Student: The target is a YtkA-like domain-containing protein: MDFTFIFTLSLALIGCSQNYQAQPSELSIAHINENYSQDIMITDGRVVERSFEVKTNFPSDMGVEVKPININDISAYNKLRVEGVPKYKGVYDISISMGFYGAGDDEFSKAYKFVVD

The starting antibody Fv, numbered sequentially along each chain, is: VH: EVQLQESGPSLVKPSQTLSLTCSVTGDSITDFEWSWIRKFPGNKLEYMGYIVGERIIYYHPSLKSRISITRDTSKNQYYLQLNSVTTEDTATYYCARGLGFYWGQGTSVTVSS VL: DIVLTQSPATLSVTPGDSVSLSCRASQSVSEFLHWYQQKSHESPRLLIKYADELQSGIPSRFSGSGSGTDFTLSINSVETEDFGMYFCQQGRQNPRTFGGGTKLEIK

The predicted pose of the binder on its target:
């Protein structure tokens, strides 16, 4: 038996992972000083609330935030809203990251481009 | 099954720039937080900074004047650049995803004249 | 910066002993405290996340507890493969910080 076969067998033992998704894949374009609302749905697993993070490069007074649509929902962090009145034009990033209940301790992250015309 | 692998010089002279590459396989670097962590002699760990997306960057305040973290999504790589190194920058450098839930194998860097 | 103080610095034990490792934060990190093991010539490995959540693939003899400022990693019946360094880390705020470590060694 060749050592090559042993190496190949070891690689085949890597486990499967879940395919979590965030929809939509892109955010709609916002307009300066106009109301903006965009829902984001996280599918294929229930989000662990304490693991949820949002990062942006917004100015501190941008006027836009990402939060659960209903904080009292058992799946609150699966149903998010990007909402507010953006104060500055430009291209920004919104990154969300989270873990999920159940086996596999997988993490998920989605980086969105947020365009304000 | 994300895998991270550091590469770069093992010896750098004082006042030079340390440049390291992290090659990522098993996942795309377009998402997630990609970080650099170093371990000094004596087992002290320091979280140096991260990059998320194209424009979200964090640097440890003590390094902010001389650190740069960048990425190249076409190569699925991200980079550490540390300017003006001194012997105090001698450490094992790790790339990691997020807080360190996945780690590279580490690369030992000595700063000496 | 949030300082994490680990104690003891070194813990010498015989396989089969049960042990507790302490991590104390200079201010509350809520539950955002994580534990890592690092054996010689290896990278750190996540054991416990969010104070008490055992990472997949980590033996059940490891457990975590605590919230706020006082945290404990427990190993029930230490095995020979458990010897090495143990670090805590807070993820509550930047700069994210690590404790100074506890070395678990054979008596």
């Amino acid at each position: 038996m060749d050592f090559t076969f042993i190496f190949t067998l070891s690689l085949a033992l890597i486990g499967c992972s879940q395919n979590y998704q965030a929809q939509p894949s892109e955010l709609s374009i916002a307009h300066i000083n106009e109301n903006y609302s965009q829902d984001i749905m996280i599918t294929d697993g229930r989000v662990v609330e304490r693991s949820f993070e949002v990062k942006t490069n917004f100015p501190s007074d941008m006027g836009v935030e990402v939060k659960p649509i209903n904080i009292n929902d058992i799946s609150a962090y699966n149903k998010l809203r990007v909402e507010g009145v953006p104060k500055y034009k430009g291209v920004y990033d919104i990154s969300i990251s989270m873990g999920f209940y159940g086996a596999g301790d997988d993490e998920f992250s989605k980086a969105y481009k947020f365009v304000v015309d | 099954e994300v895998q991270l692998q550091e590469s770069g010089p093992s010896l750098v002279k004082p006042s030079q720039t340390l440049s390291l590459t992290c090659s990522v396989t098993g996942d795309s670097i377009t998402d997630f937080e990609w970080s650099w962590i170093r371990k000094f002699p004596g087992n002290k760990l320091e979280y140096m900074g991260y990059i998320v997306g194209e424009r979200i960057i964090y640097y440890h305040p003590s390094l902010k004047s001389r650190i740069s973290i960048t990425r190249d999504t076409s190569k699925n790589q991200y980079y550490l650049q540390l300017n003006s190194v001194t012997t105090e920058d001698t450490a094992t450098y790790y790339c990691a995803r997020g807080l360190g839930f996945y780690w590279g194998q580490g690369t030992s860097v000595t700063v000496s004249s | 910066d949030i300082v994490l103080t680990q104690s003891p610095a070194t813990l010498s034990v015989t396989p089969g002993d049960s042990v507790s490792l302490s991590c104390r934060a200079s201010q509350s990190v809520s539950e955002f405290l994580h534990w890592y093991q690092q054996k010689s010539h290896e990278s750190p490995r996540l054991l416990i996340k969010y104070a008490d959540e055992l990472q997949s693939g980590i033996p059940s003899r490891f457990s975590g507890s605590g919230s706020g400022t006082d945290f404990t990693l427990s190993i029930n019946s230490v095995e020979t493969e458990d010897f090495g360094m143990y670090f805590c880390q807070q993820g509550r705020q930047n700069p994210r910080t690590f404790g100074g470590g506890t070395k678990l060694e054979i008596k």

Tutor: All structures and outcomes here are model predictions, and experiments might show otherwise.

Student: The first step is heavy-chain arginine 55 to leucine. This CDR-H2 arginine packs against target Val91 and Asp93, forming a salt bridge and backbone hydrogen bond with the latter. Is the variant predicted to bind better?

Tutor: No, far worse. No reliable pose emerges, probably because leucine cannot pair with the aspartate's charge.

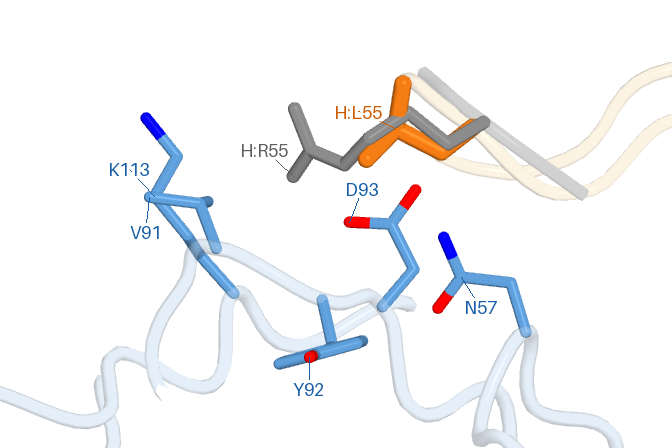
Heavy-chain arginine 55 (old, gray) to leucine (new, orange), near target Val91 and Asp93 (blue). Here and below, any dashes link polar atoms that lie close in one sampled model; the description keeps to bonds found in a majority of the models.

Student: Suppose we introduce heavy-chain arginine 97 to lysine, where CDR-H3 forms a salt bridge with target Glu107. What happens?

Tutor: Predicted binding weakens sharply, and placement becomes uncertain. The charge remains, so arginine's reach or forked tip may matter.

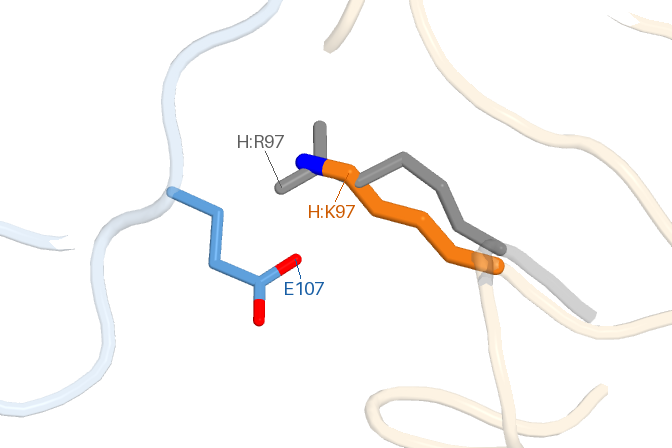
Heavy-chain arginine 97 to lysine, beside target Glu107.

Student: Heavy-chain Glu54 makes a backbone hydrogen bond with target Asp93. Does glutamate 54 to isoleucine outperform the parent sequence?

Tutor: It is predicted to underperform badly, with no convincing pose. A backbone contact alone doesn't explain this side-chain preference.

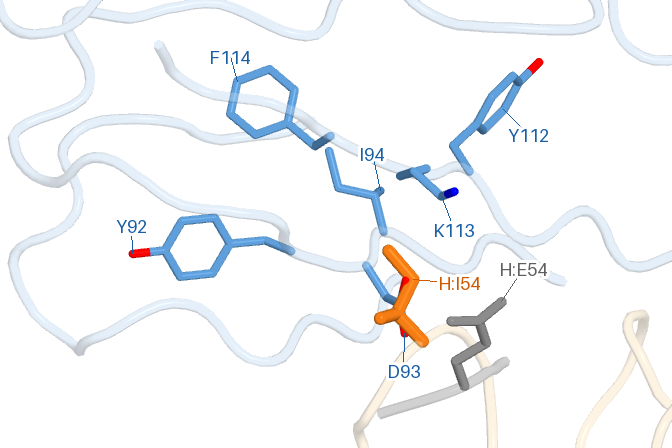
Heavy-chain glutamate 54 to isoleucine, overlaid on the earlier pose near target Asp93 and Lys113.

Student: Heavy-chain Gly53 only grazes target Asp93 and Ala111. How would glycine 53 to lysine fare?

Tutor: Likely far worse. The model finds no dependable pose, perhaps because so long a side chain cannot fit.

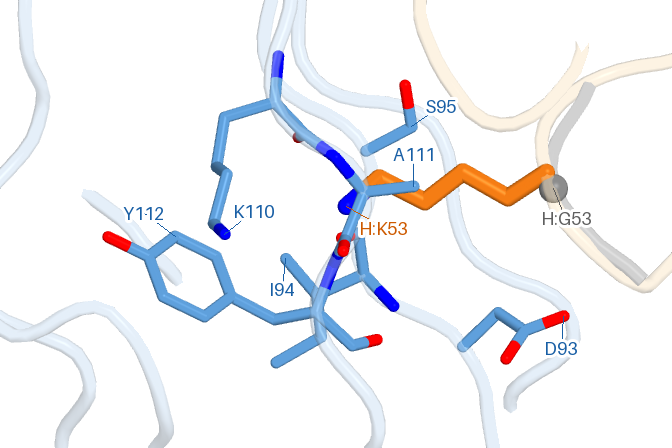
Heavy-chain glycine 53 to lysine, overlaid on the earlier pose near target Asp93 and Ala111.

Student: What is your verdict on light-chain glutamine 55 to lysine, where CDR-L2 rests against target Asp105?

Tutor: Favourable: predicted binding rises, and this becomes the parent sequence. Lysine forms a salt bridge with Asp105, apparently outweighing lost packing by heavy-chain Phe101 and light-chain Ser56.

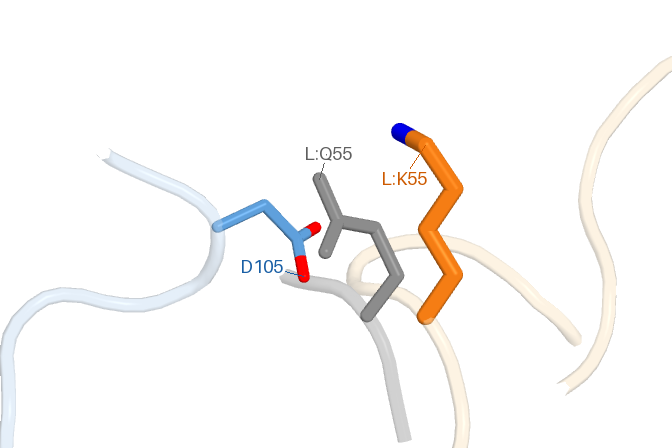
Light-chain glutamine 55 to lysine, beside target Asp105.

Student: On this background, is heavy-chain arginine 55 to leucine predicted to be better? The arginine still engages target Val91 and Asp93.

Tutor: No, far worse, again without a trustworthy pose. The new light-chain salt bridge seemingly cannot replace this one.

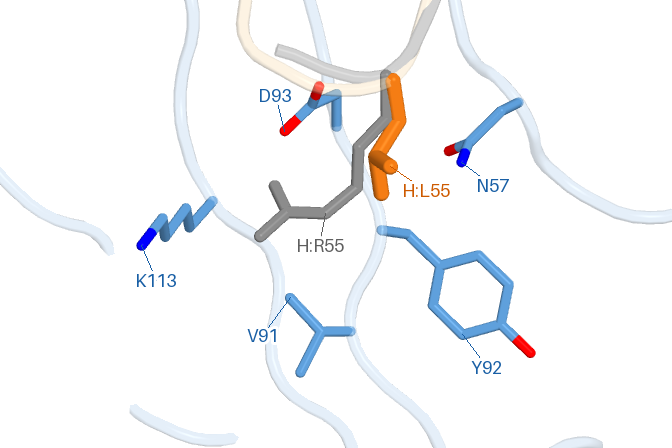
Heavy-chain arginine 55 to leucine, near target Val91 and Asp93.

Student: Light-chain Glu53 forms a salt bridge with target Arg50 but lies near the like-charged target Asp105. Suppose we make glutamate 53 to methionine?

Tutor: Binding is expected to weaken greatly. Methionine packs against target Val48 and Arg50, but the pose shifts and heavy-chain Asp31 loses its contacts. Flexible methionine may anchor this spot poorly.

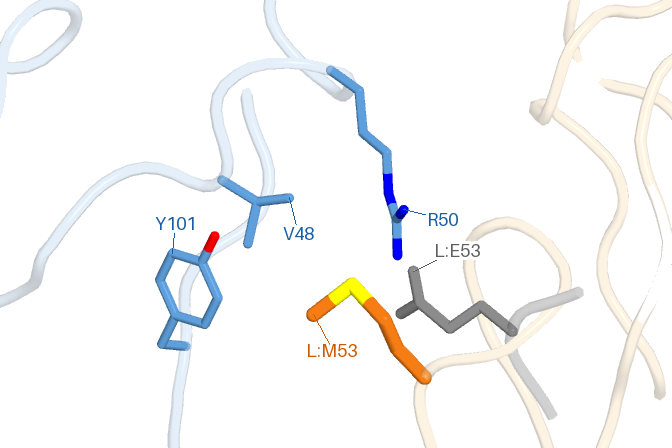
Light-chain glutamate 53 to methionine, near target Val48 and Arg50.

Student: Light-chain Phe32, in CDR-L1, now just brushes target Arg50. Is it correct that phenylalanine 32 to valine beats the parent sequence?

Tutor: No, its predicted binding falls far short. Valine also only skims Arg50, and heavy-chain Asp31 disengages. Local contacts don't explain so large a drop.

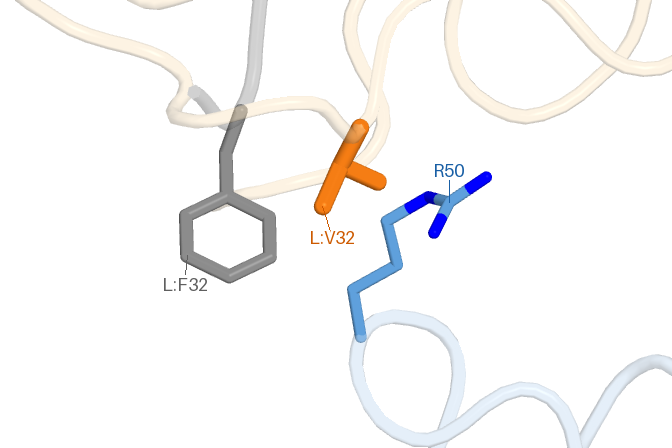
Light-chain phenylalanine 32 to valine, beside target Arg50.

Student: Were the binder to carry heavy-chain arginine 55 to tyrosine, replacing the salt-bridge partner of target Asp93, how would it fare?

Tutor: Likely much worse. Tyrosine keeps the packing and backbone hydrogen bond and reaches target Asn57, while heavy-chain Glu54 pairs with target Lys113. Like leucine, though, it lacks the positive charge, which appears decisive.

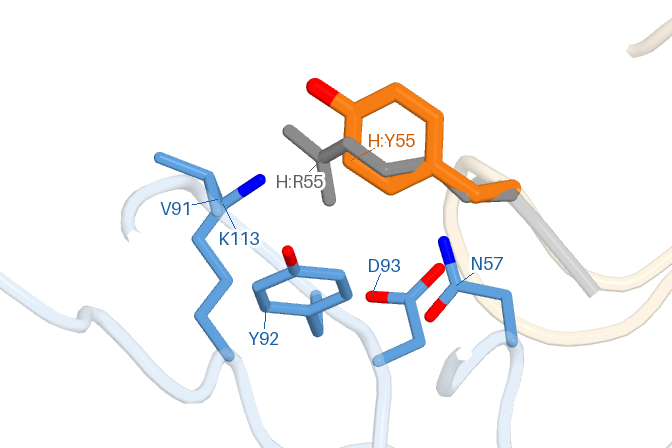
Heavy-chain arginine 55 to tyrosine, near target Asn57, Val91 and Asp93.

Student: And your verdict on light-chain phenylalanine 32 to leucine, at that faint contact with target Arg50?

Tutor: Strongly unfavourable in the prediction. Leucine packs against target Arg50 and Ser51, but heavy-chain Phe32 and Glu54 lose backbone hydrogen bonds. Together with valine, this suggests the ring helps position the binder.

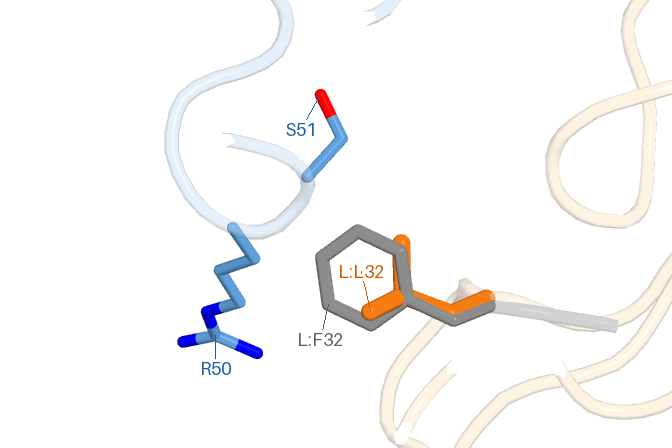
Light-chain phenylalanine 32 to leucine near target Arg50 and Ser51, with the old binder overlaid on the new pose.

Student: Heavy-chain Tyr50 lies against target Lys55. Is tyrosine 50 to leucine predicted to bind better?

Tutor: No, far worse, with no settled pose. An aromatic face probably suits lysine's long, charged side chain better.

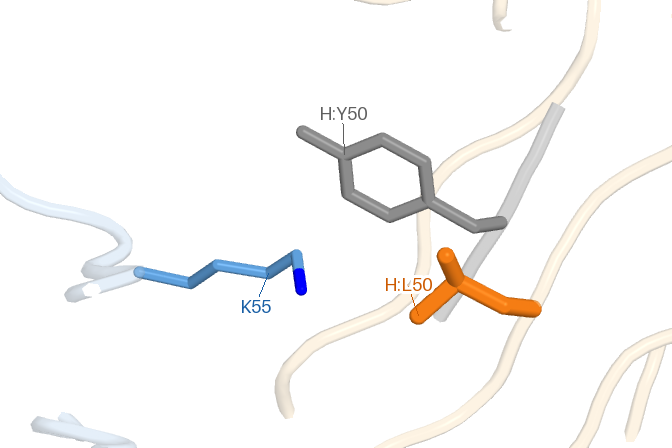
Heavy-chain tyrosine 50 to leucine, beside target Lys55.

Student: Heavy-chain Phe32, in CDR-H1, covers target Glu107, Phe108 and Ser109, with a backbone hydrogen bond to Ser109. Suppose we introduce phenylalanine 32 to lysine?

Tutor: Predicted binding drops steeply. Lysine keeps only the packing against Ser109 and gains no salt bridge with Glu107. This patch seems to need a broad ring.

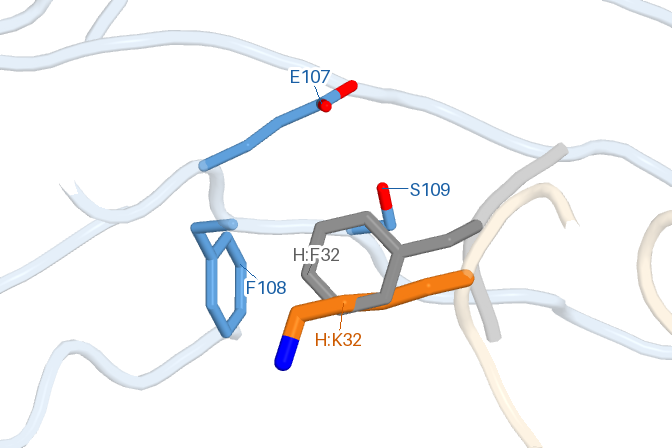
Heavy-chain phenylalanine 32 to lysine, near target Glu107, Phe108 and Ser109.

Student: Does light-chain glutamate 53 to tryptophan outperform the parent sequence? Again, the glutamate pairs with target Arg50 and sits near target Asp105.

Tutor: Yes, it is predicted to, and it is carried forward. Tryptophan packs against target Val48 and Arg50, and light-chain Tyr50 gains a backbone hydrogen bond to Arg50. Methionine also removes the charge and touches both residues, so the large, rigid ring probably makes the difference.

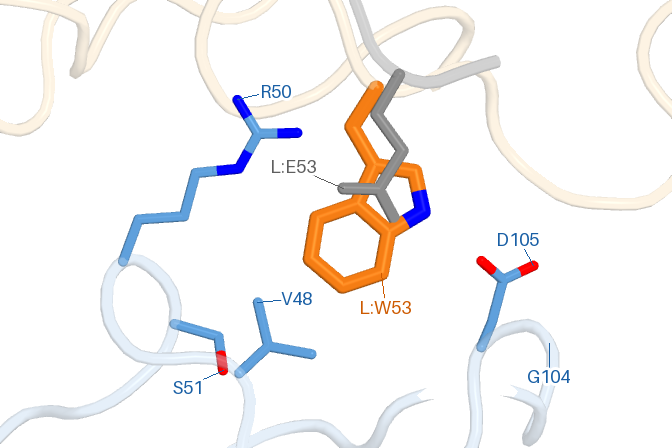
Light-chain glutamate 53 to tryptophan, near target Val48, Arg50 and Asp105.

Student: How would heavy-chain glycine 53 to threonine fare, where glycine scarcely meets target Asp93 and Ala111?

Tutor: Likely better, and it joins the parent sequence. Threonine packs against Asp93 and hydrogen-bonds to it, while heavy-chain Arg55 reaches target Asn57, although heavy-chain Asp31 and Glu54 lose contacts. A short polar side chain apparently fits where lysine does not.

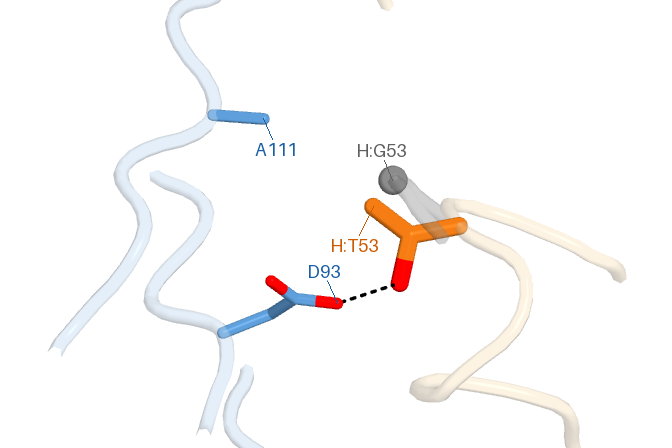
Heavy-chain glycine 53 to threonine, near target Asp93 and Ala111.

Student: What is your verdict on light-chain tryptophan 53 to threonine, where the ring now rests on target Val48?

Tutor: Unfavourable: predicted binding falls a long way. Threonine makes no lasting target contact, probably being too short. Light-chain Glu31 and Lys49 lose their salt bridges, though heavy-chain Arg97 gains one with target Asp105.

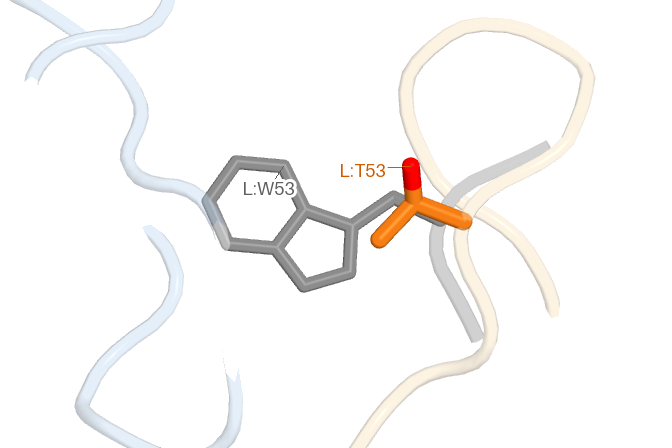
Light-chain tryptophan 53 to threonine, with the old binder overlaid on the new pose and no target residue close enough to draw.

Student: Which design is best overall?

Tutor: The one with three mutations: light-chain glutamine 55 to lysine, light-chain glutamate 53 to tryptophan and heavy-chain glycine 53 to threonine. It has a confidently modelled interface and is predicted to bind far better than the start: VH: EVQLQESGPSLVKPSQTLSLTCSVTGDSITDFEWSWIRKFPGNKLEYMGYIVTERIIYYHPSLKSRISITRDTSKNQYYLQLNSVTTEDTATYYCARGLGFYWGQGTSVTVSS VL: DIVLTQSPATLSVTPGDSVSLSCRASQSVSEFLHWYQQKSHESPRLLIKYADWLKSGIPSRFSGSGSGTDFTLSINSVETEDFGMYFCQQGRQNPRTFGGGTKLEIK

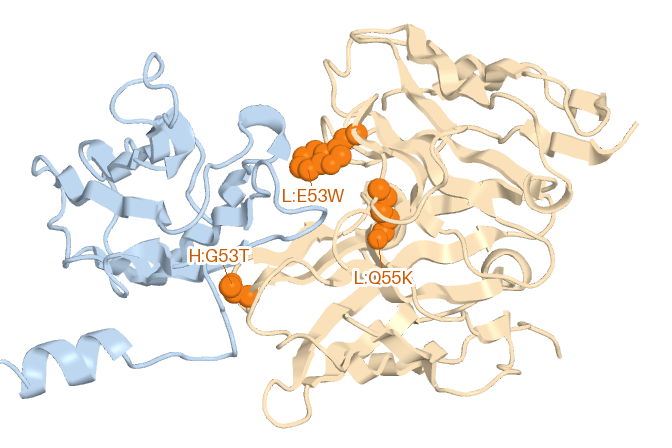
The final complex, with the target pale blue, the binder pale orange and the mutated side chains as orange spheres.

Student: What does this target want from a binder?

Tutor: The predictions favour positive partners for its acidic residues: heavy-chain Arg55 for target Asp93, heavy-chain Arg97 for target Glu107, and light-chain Lys55, alongside Lys49, for target Asp105. Small, polar heavy-chain Thr53 adds a hydrogen bond to Asp93.

They also favour aromatic rings: heavy-chain Phe32 over target Glu107 to Ser109, heavy-chain Tyr50 on target Lys55, light-chain Phe32 by target Arg50, and light-chain Trp53 on target Val48. Salt bridges from light-chain Glu31 and Asp52 to target Arg50, and from heavy-chain Glu33 to target Lys55, are also modelled, though no step tests them.

The predictions argue against swapping those rings for non-aromatic side chains or neutralising heavy-chain Arg55. In the heavy chain they also disfavour lysine at 53, isoleucine at 54, and even the charge-preserving lysine at 97.